The target is a sigma-70 family RNA polymerase sigma factor from Prevotellaceae, one of the proteins that direct bacterial RNA polymerase to promoters. The site of interest is mostly helical, with a cluster of aromatic side chains beside an acidic stretch.

Target sequence: MHKDGKNFQREHYWRLFVNSDSEENRAESFSSLYRLFVNELMAYGRGLGFETVSCEDGVHDVFCTLYSHRKRLKDVTNITAYLFKSFRNTLLNTYKQKAHISDMETTQIHFSTEVSVTDTLISEEQRQDVSKTVAKLLEGLTDRQREAIYLRYMHGMDYHDIALLMNMHPDSVRKIVYRAMTTLREKGKQLHNPLLSALITYWLATS

The starting binder is a 113-residue nanobody: DVQLQASGGGSVQAGGSLRLSCVASQNIASFPIVGWYRQVPGSQRERVALIAAAQPSYAGSVEGRFTISRDNAKNSIYLQMNNLKPEDSAVYYCRASSGSSYWGQGTQVTVSS

Residues are numbered sequentially along each chain, not by an antibody scheme. All structures here, and all verdicts on whether a swap strengthens, weakens or preserves binding, come from computation rather than measurement.

At the outset, the binder's CDR1 loop rests against target Phe30, His60, Cys64 and Tyr67. CDR2 covers target Ala27, Phe30, Ser31 and Tyr34, while CDR3 meets target Asp57 and His60. Each step modifies the working design, meaning the best one so far, and is compared with it.

Q: What does Leu50Thr/Ala54Tyr do in the binder's CDR2?

A: The pair underperforms in silico and is dropped. Leu50 lies against target Tyr34, which the shorter, more polar threonine only grazes. Tyr54 still touches target Ala27, but the backbone hydrogen bonds from binder positions 54 and 55 to target Ser31 disappear. A new hydrogen bond from binder Tyr37 to target His60 apparently fails to compensate. Either swap could be responsible.

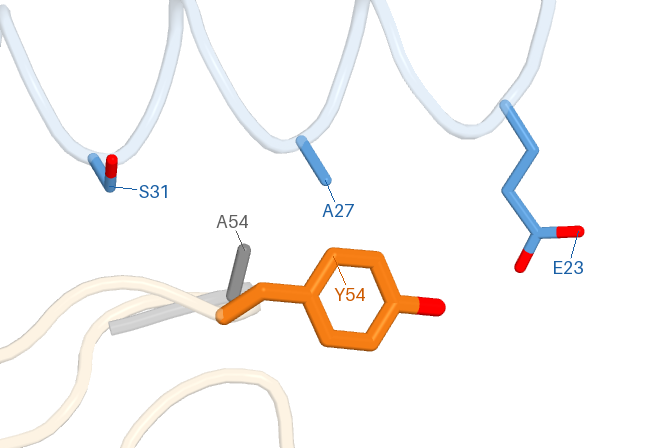
Ala54Tyr, with the old side chain in gray, the new one in orange, and target Glu23, Ala27 and Ser31 in blue. Only one of the repeated predictions is pictured each time, with dashes for its possible hydrogen bonds; the description keeps to bonds found in a majority of the models.

Q: How does Ala52Val, also in CDR2, fare?

A: It brings a predicted gain and joins the working design. Valine keeps alanine's backbone hydrogen bond to target Ser31 and its contact with target Tyr34, and also reaches target Phe30. Its extra methyl groups probably fill space between the aromatic rings, outweighing some packing lost by binder Leu50, Ala53 and Ala54.

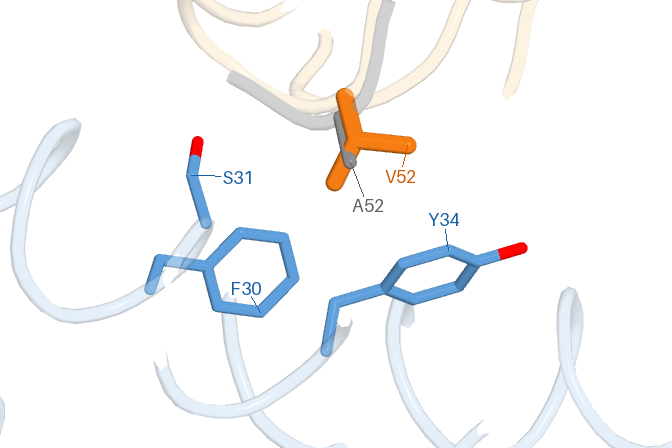
Ala52Val beside target Phe30, Ser31 and Tyr34.

Q: What happens with Ser98Ile in CDR3?

A: The swap is predicted to be neutral, so serine stays. Both side chains merely brush target Cys64 and Ser68, suggesting that the added hydrophobic bulk finds little to cover. Binder Gly99 picks up a backbone hydrogen bond to target Ser68, without evident benefit.

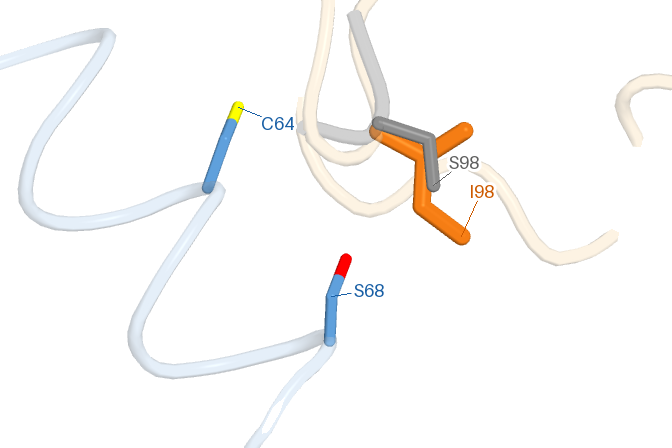
Ser98Ile near target Cys64 and Ser68.

Q: And Ser30Phe/Ile33Tyr in the binder's CDR1?

A: This is a large predicted loss, and neither swap is kept. Beforehand, binder Ser30 only skims target Tyr67, while Ile33 sits against target His60 and Cys64. The variant cannot be placed reliably on the target, so its contacts are unknown. A rigid tyrosine ring may be too bulky at position 33, but its effect cannot be separated from the phenylalanine's.

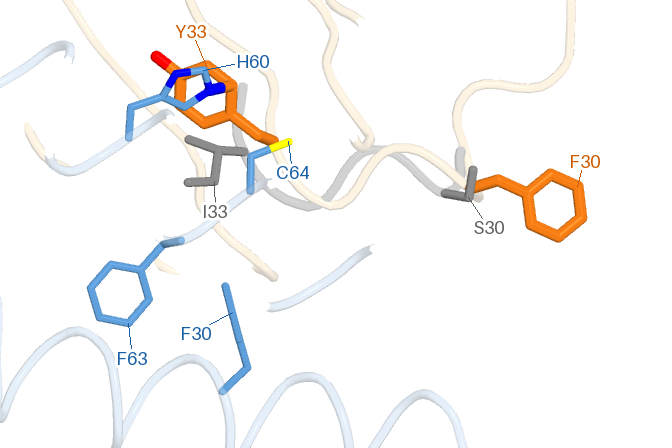
Ser30Phe/Ile33Tyr with target Phe30, His60, Phe63 and Cys64.

Q: What comes of Arg95Asp/Ser101Thr in CDR3?

A: It underperforms badly in silico and is discarded. Binder Arg95 forms salt bridges with target Asp57 and Asp61 and leans on His60, whereas binder Ser101 hardly engages the target. No trustworthy bound arrangement emerges for the variant. Repulsion between the new aspartate and the acidic patch is a plausible cause, though the threonine may contribute.

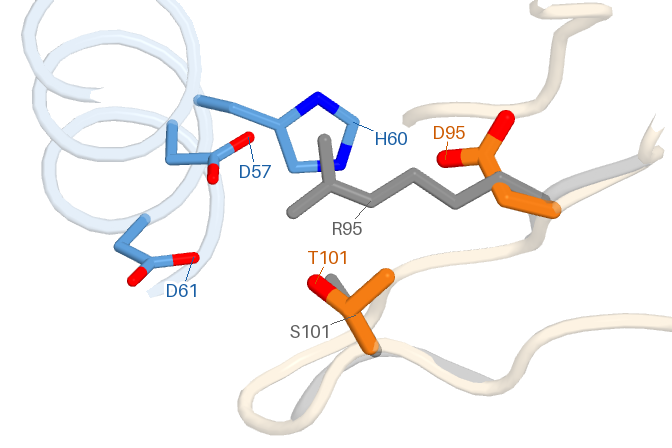
Arg95Asp/Ser101Thr laid onto the earlier design's pose, with target Asp57, His60 and Asp61.

Q: How does the binder respond to Ala53Val in CDR2?

A: The swap is predicted to be strongly deleterious, so alanine remains. Alanine touches target Ala27, and valine extends to target Phe30 and Tyr67 as well. Although binder Leu50 regains target Tyr34, binder Pro32 loses target Phe30, and framework Arg45 loses its salt bridge to target Asp57. The branched side chain may compete with Pro32 for room and unsettle the wider fit.

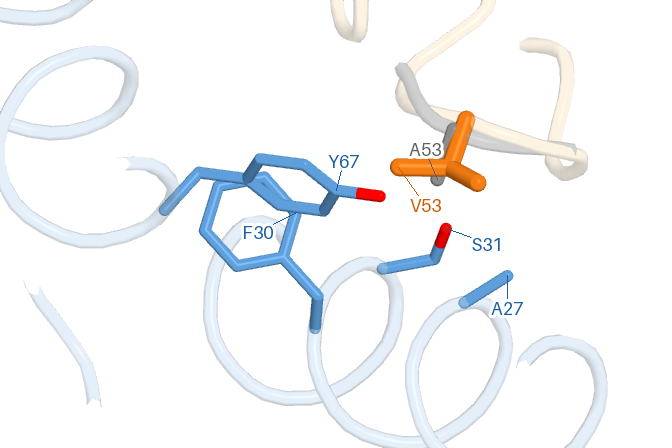
Ala53Val among target Ala27, Phe30, Ser31 and Tyr67.

Q: What about Pro32Gly/Ala54Pro, spanning CDR1 and CDR2?

A: The result is a predicted loss, leaving the working design unchanged. Binder Pro32 nestles against target Phe30 and Tyr67, which glycine scarcely reaches. Pro54 adds packing against target Ala27 and Glu28, and CDR3 gains contacts with target Cys64 and Ser68. Removing a rigid, nonpolar ring from the aromatic cluster may cost more than these additions return, although neither swap is tested alone.

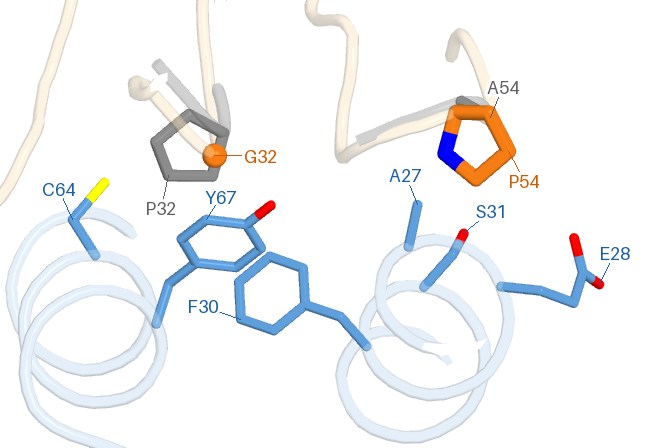
Pro32Gly/Ala54Pro with target Ala27, Glu28, Phe30 and Tyr67.

Q: Where does Ile33Met/Ala54Asn, in the same two loops, lead?

A: It outperforms the working design in silico, and both swaps are carried forward. Met33 preserves isoleucine's contacts with target His60 and Cys64 and adds target Tyr34. Asn54, like the alanine before it, only grazes target Ala27 and Ser31. Binder Val52 trades its backbone hydrogen bond to target Ser31 for packing. Methionine's long, flexible side chain offers a tempting explanation, but the credit belongs to the pair.

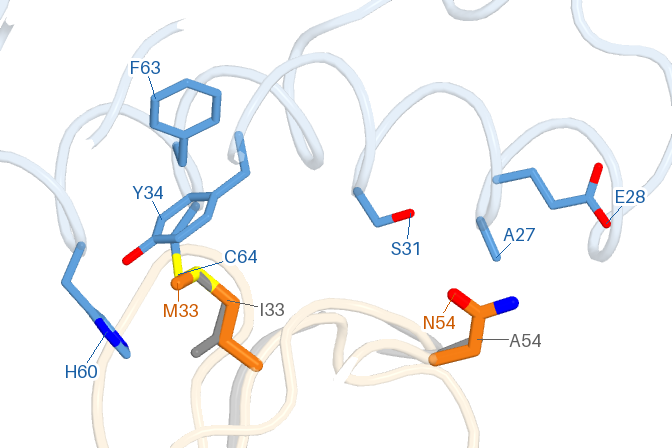
Ile33Met/Ala54Asn with target Ala27, Ser31, Tyr34, His60 and Cys64.

Q: What is the effect of Ser30Arg/Gln55Tyr, again in CDR1 and CDR2?

A: Predicted binding is about the same, and the pair is not adopted. Binder position 30 goes from skimming target Tyr67 to having no consistent partner. At position 55, glutamine's contact with target Ser31 gives way to tyrosine lying against target Tyr34 and Arg35. Meanwhile, binder Met33 loses target Tyr34 and Cys64, and binder Val52 loses target Ser31, so the changes may cancel.

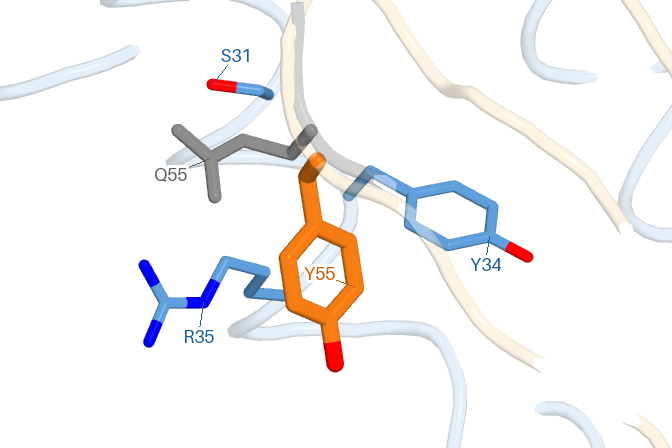
Gln55Tyr beside target Ser31, Tyr34 and Arg35.

Q: How does Leu50Ile in CDR2 turn out?

A: It is neutral in silico, and leucine stays. In the working design, Leu50 makes only glancing contact with target Tyr34 and His60. Isoleucine settles more closely against that tyrosine, but the contacts do not explain why this brings no advantage.

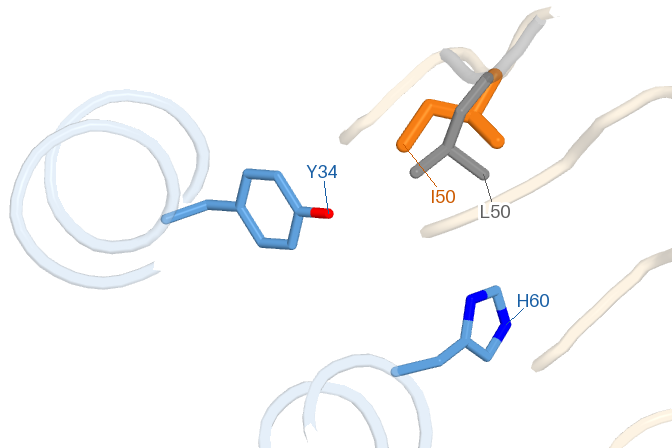
Leu50Ile near target Tyr34 and His60.

Q: What does Gly99Tyr do in CDR3?

A: There is no clear predicted gain or loss, so glycine is retained. Tyrosine keeps glycine's backbone hydrogen bond to target Ser68 and adds packing against target Ser68 and His69. There seems to be room for a ring here, but little reward for it.

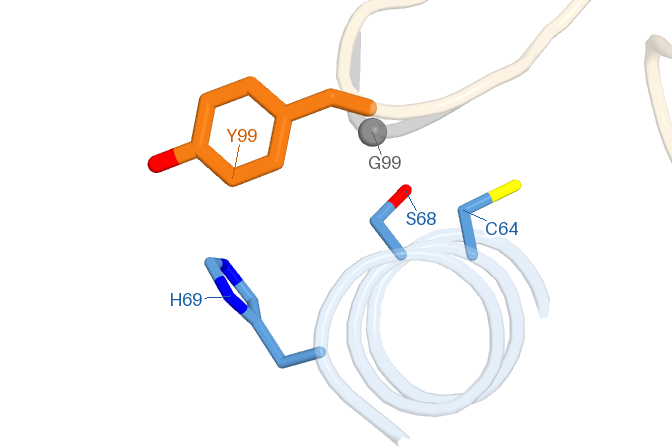
Gly99Tyr with target Cys64, Ser68 and His69.

Q: And Gly99Ser at the same position?

A: This swap is also predicted to be neutral and is left behind. Serine loses the backbone hydrogen bond and only brushes target Ser68, which suggests that the bond contributes little.

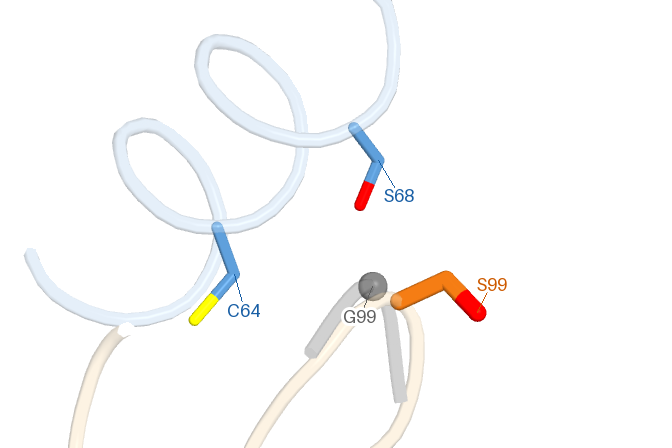
Gly99Ser near target Cys64 and Ser68.

Q: Back in CDR2, what follows from Leu50Trp?

A: The variant roughly matches the working design in silico and does not replace it. Leucine skims target Tyr34 and His60, and tryptophan, for all its size, just skims Tyr34. Position 50 appears to accept several hydrophobic shapes without anchoring the interface.

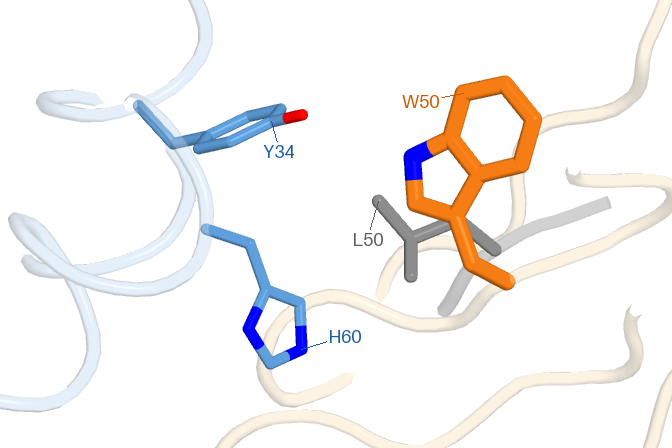
Leu50Trp beside target Tyr34 and His60.

Q: How does Arg95Leu in CDR3 compare?

A: It produces a large predicted loss and is rejected. Arginine's salt bridges to target Asp57 and Asp61 vanish along with its contact with His60, and leucine finds no stable partner. The binder also shifts, separating its Gln44 from target Val53, its Arg45 from the salt bridge with target Asp57, and its Ser97 from the hydrogen bond with target His60. This lone swap shows that the arginine matters in the model, probably for both its charge and its reach.

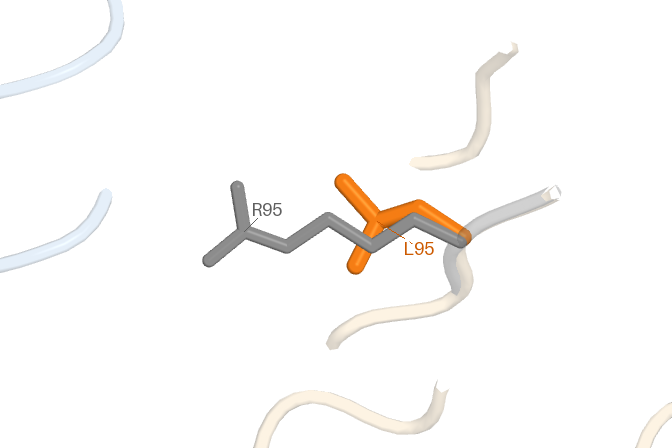
Arg95Leu, with the old binder laid onto the new pose and no target residue close enough to draw.

Q: What happens with Ser98Thr/Gly99Met, further along CDR3?

A: Computed binding holds about level, and the working design stands. Threonine, like serine, hardly meets target Cys64 and Ser68. Methionine exchanges glycine's backbone hydrogen bond for packing against target Ser68 and His69. Binder Arg95 loses its salt bridge to target Asp61, so that particular bridge may be dispensable or compensated here.

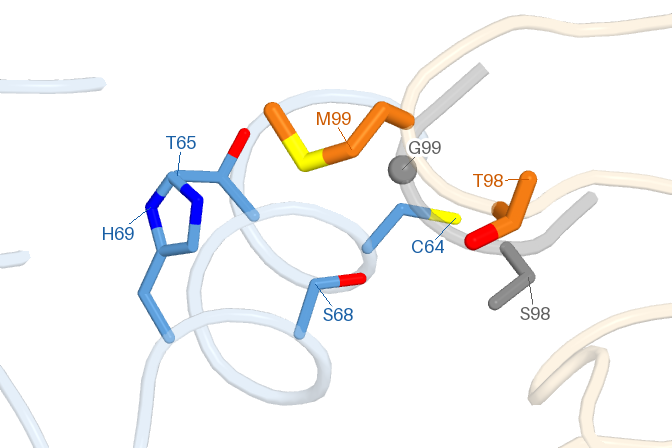
Ser98Thr/Gly99Met with target Cys64, Thr65, Ser68 and His69.

Q: What does Pro32Val/Val52Met do across CDR1 and CDR2?

A: The pair is predicted to be strongly deleterious and is set aside. Both new side chains keep their predecessors' aromatic partners and reach target Cys64, though position 52 lets go of target Ser31. Binder Met33 loses target Tyr34, and target His60 loses its contact with binder Arg95 and its hydrogen bond to binder Ser97, gaining binder Leu50 instead. Crowding near target Cys64 may displace these neighbours, but neither swap can be blamed alone.

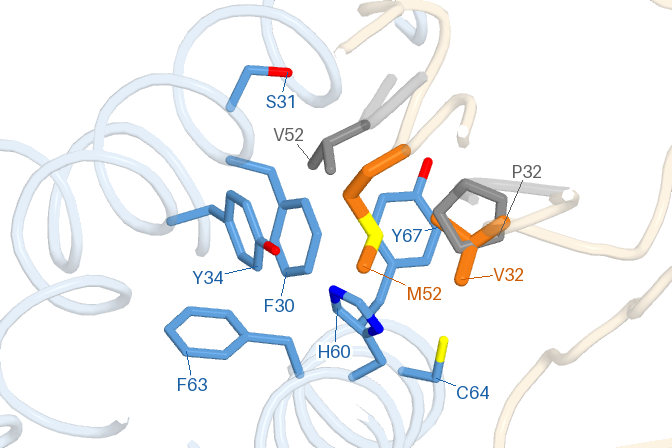
Pro32Val/Val52Met among target Phe30, Tyr34, His60, Cys64 and Tyr67.

The best design overall carries Ile33Met/Ala52Val/Ala54Asn: DVQLQASGGGSVQAGGSLRLSCVASQNIASFPMVGWYRQVPGSQRERVALIVANQPSYAGSVEGRFTISRDNAKNSIYLQMNNLKPEDSAVYYCRASSGSSYWGQGTQVTVSS

It far outperforms the starting nanobody in silico, although confidence in its modelled interface is only moderate.

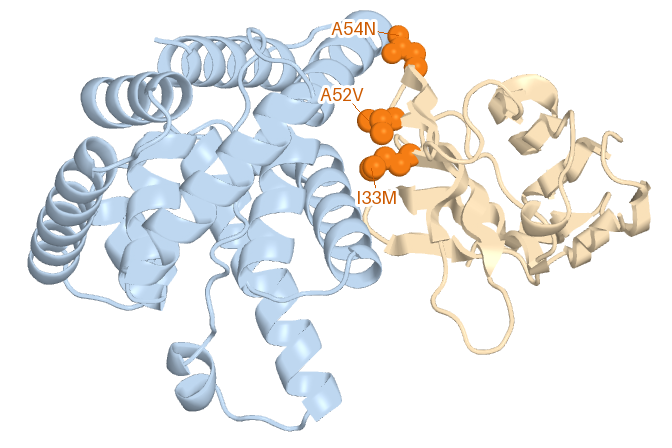
The whole final complex, with the target in pale blue, the binder in pale orange and the side chains that differ from the start as orange spheres.

On this target's aromatic cluster, the predictions favor nonpolar side chains of carefully matched size. Binder Pro32 fits against target Phe30 and Tyr67, binder Val52 spans target Phe30 and Tyr34, and binder position 53 does better as a small alanine than as valine. A flexible methionine at binder position 33, favored together with Asn54, links target Tyr34, His60 and Cys64.

On the acidic stretch, the predictions favor positive charge, above all binder Arg95 facing target Asp57 and Asp61, with binder Ser97 hydrogen bonding to target His60 nearby. The modelled framework adds Arg45 against target Asp57, Arg47 against target Glu56 and Gln44 against target Glu51 and Val53, though neither these nor Ser97 are varied.

Binder positions 98 and 99 tolerate the swaps tried without predicted gain, as does position 50 when it stays hydrophobic. The predictions argue against replacing Arg95 or enlarging Ala53 and, less directly because the swaps come in pairs, against replacing Pro32 or placing tyrosine at 33 or 54, threonine at 50 or methionine at 52. Extra contacts alone are a poor guide: the favored designs fill out the aromatic cluster while keeping the salt bridges and the hold on target His60.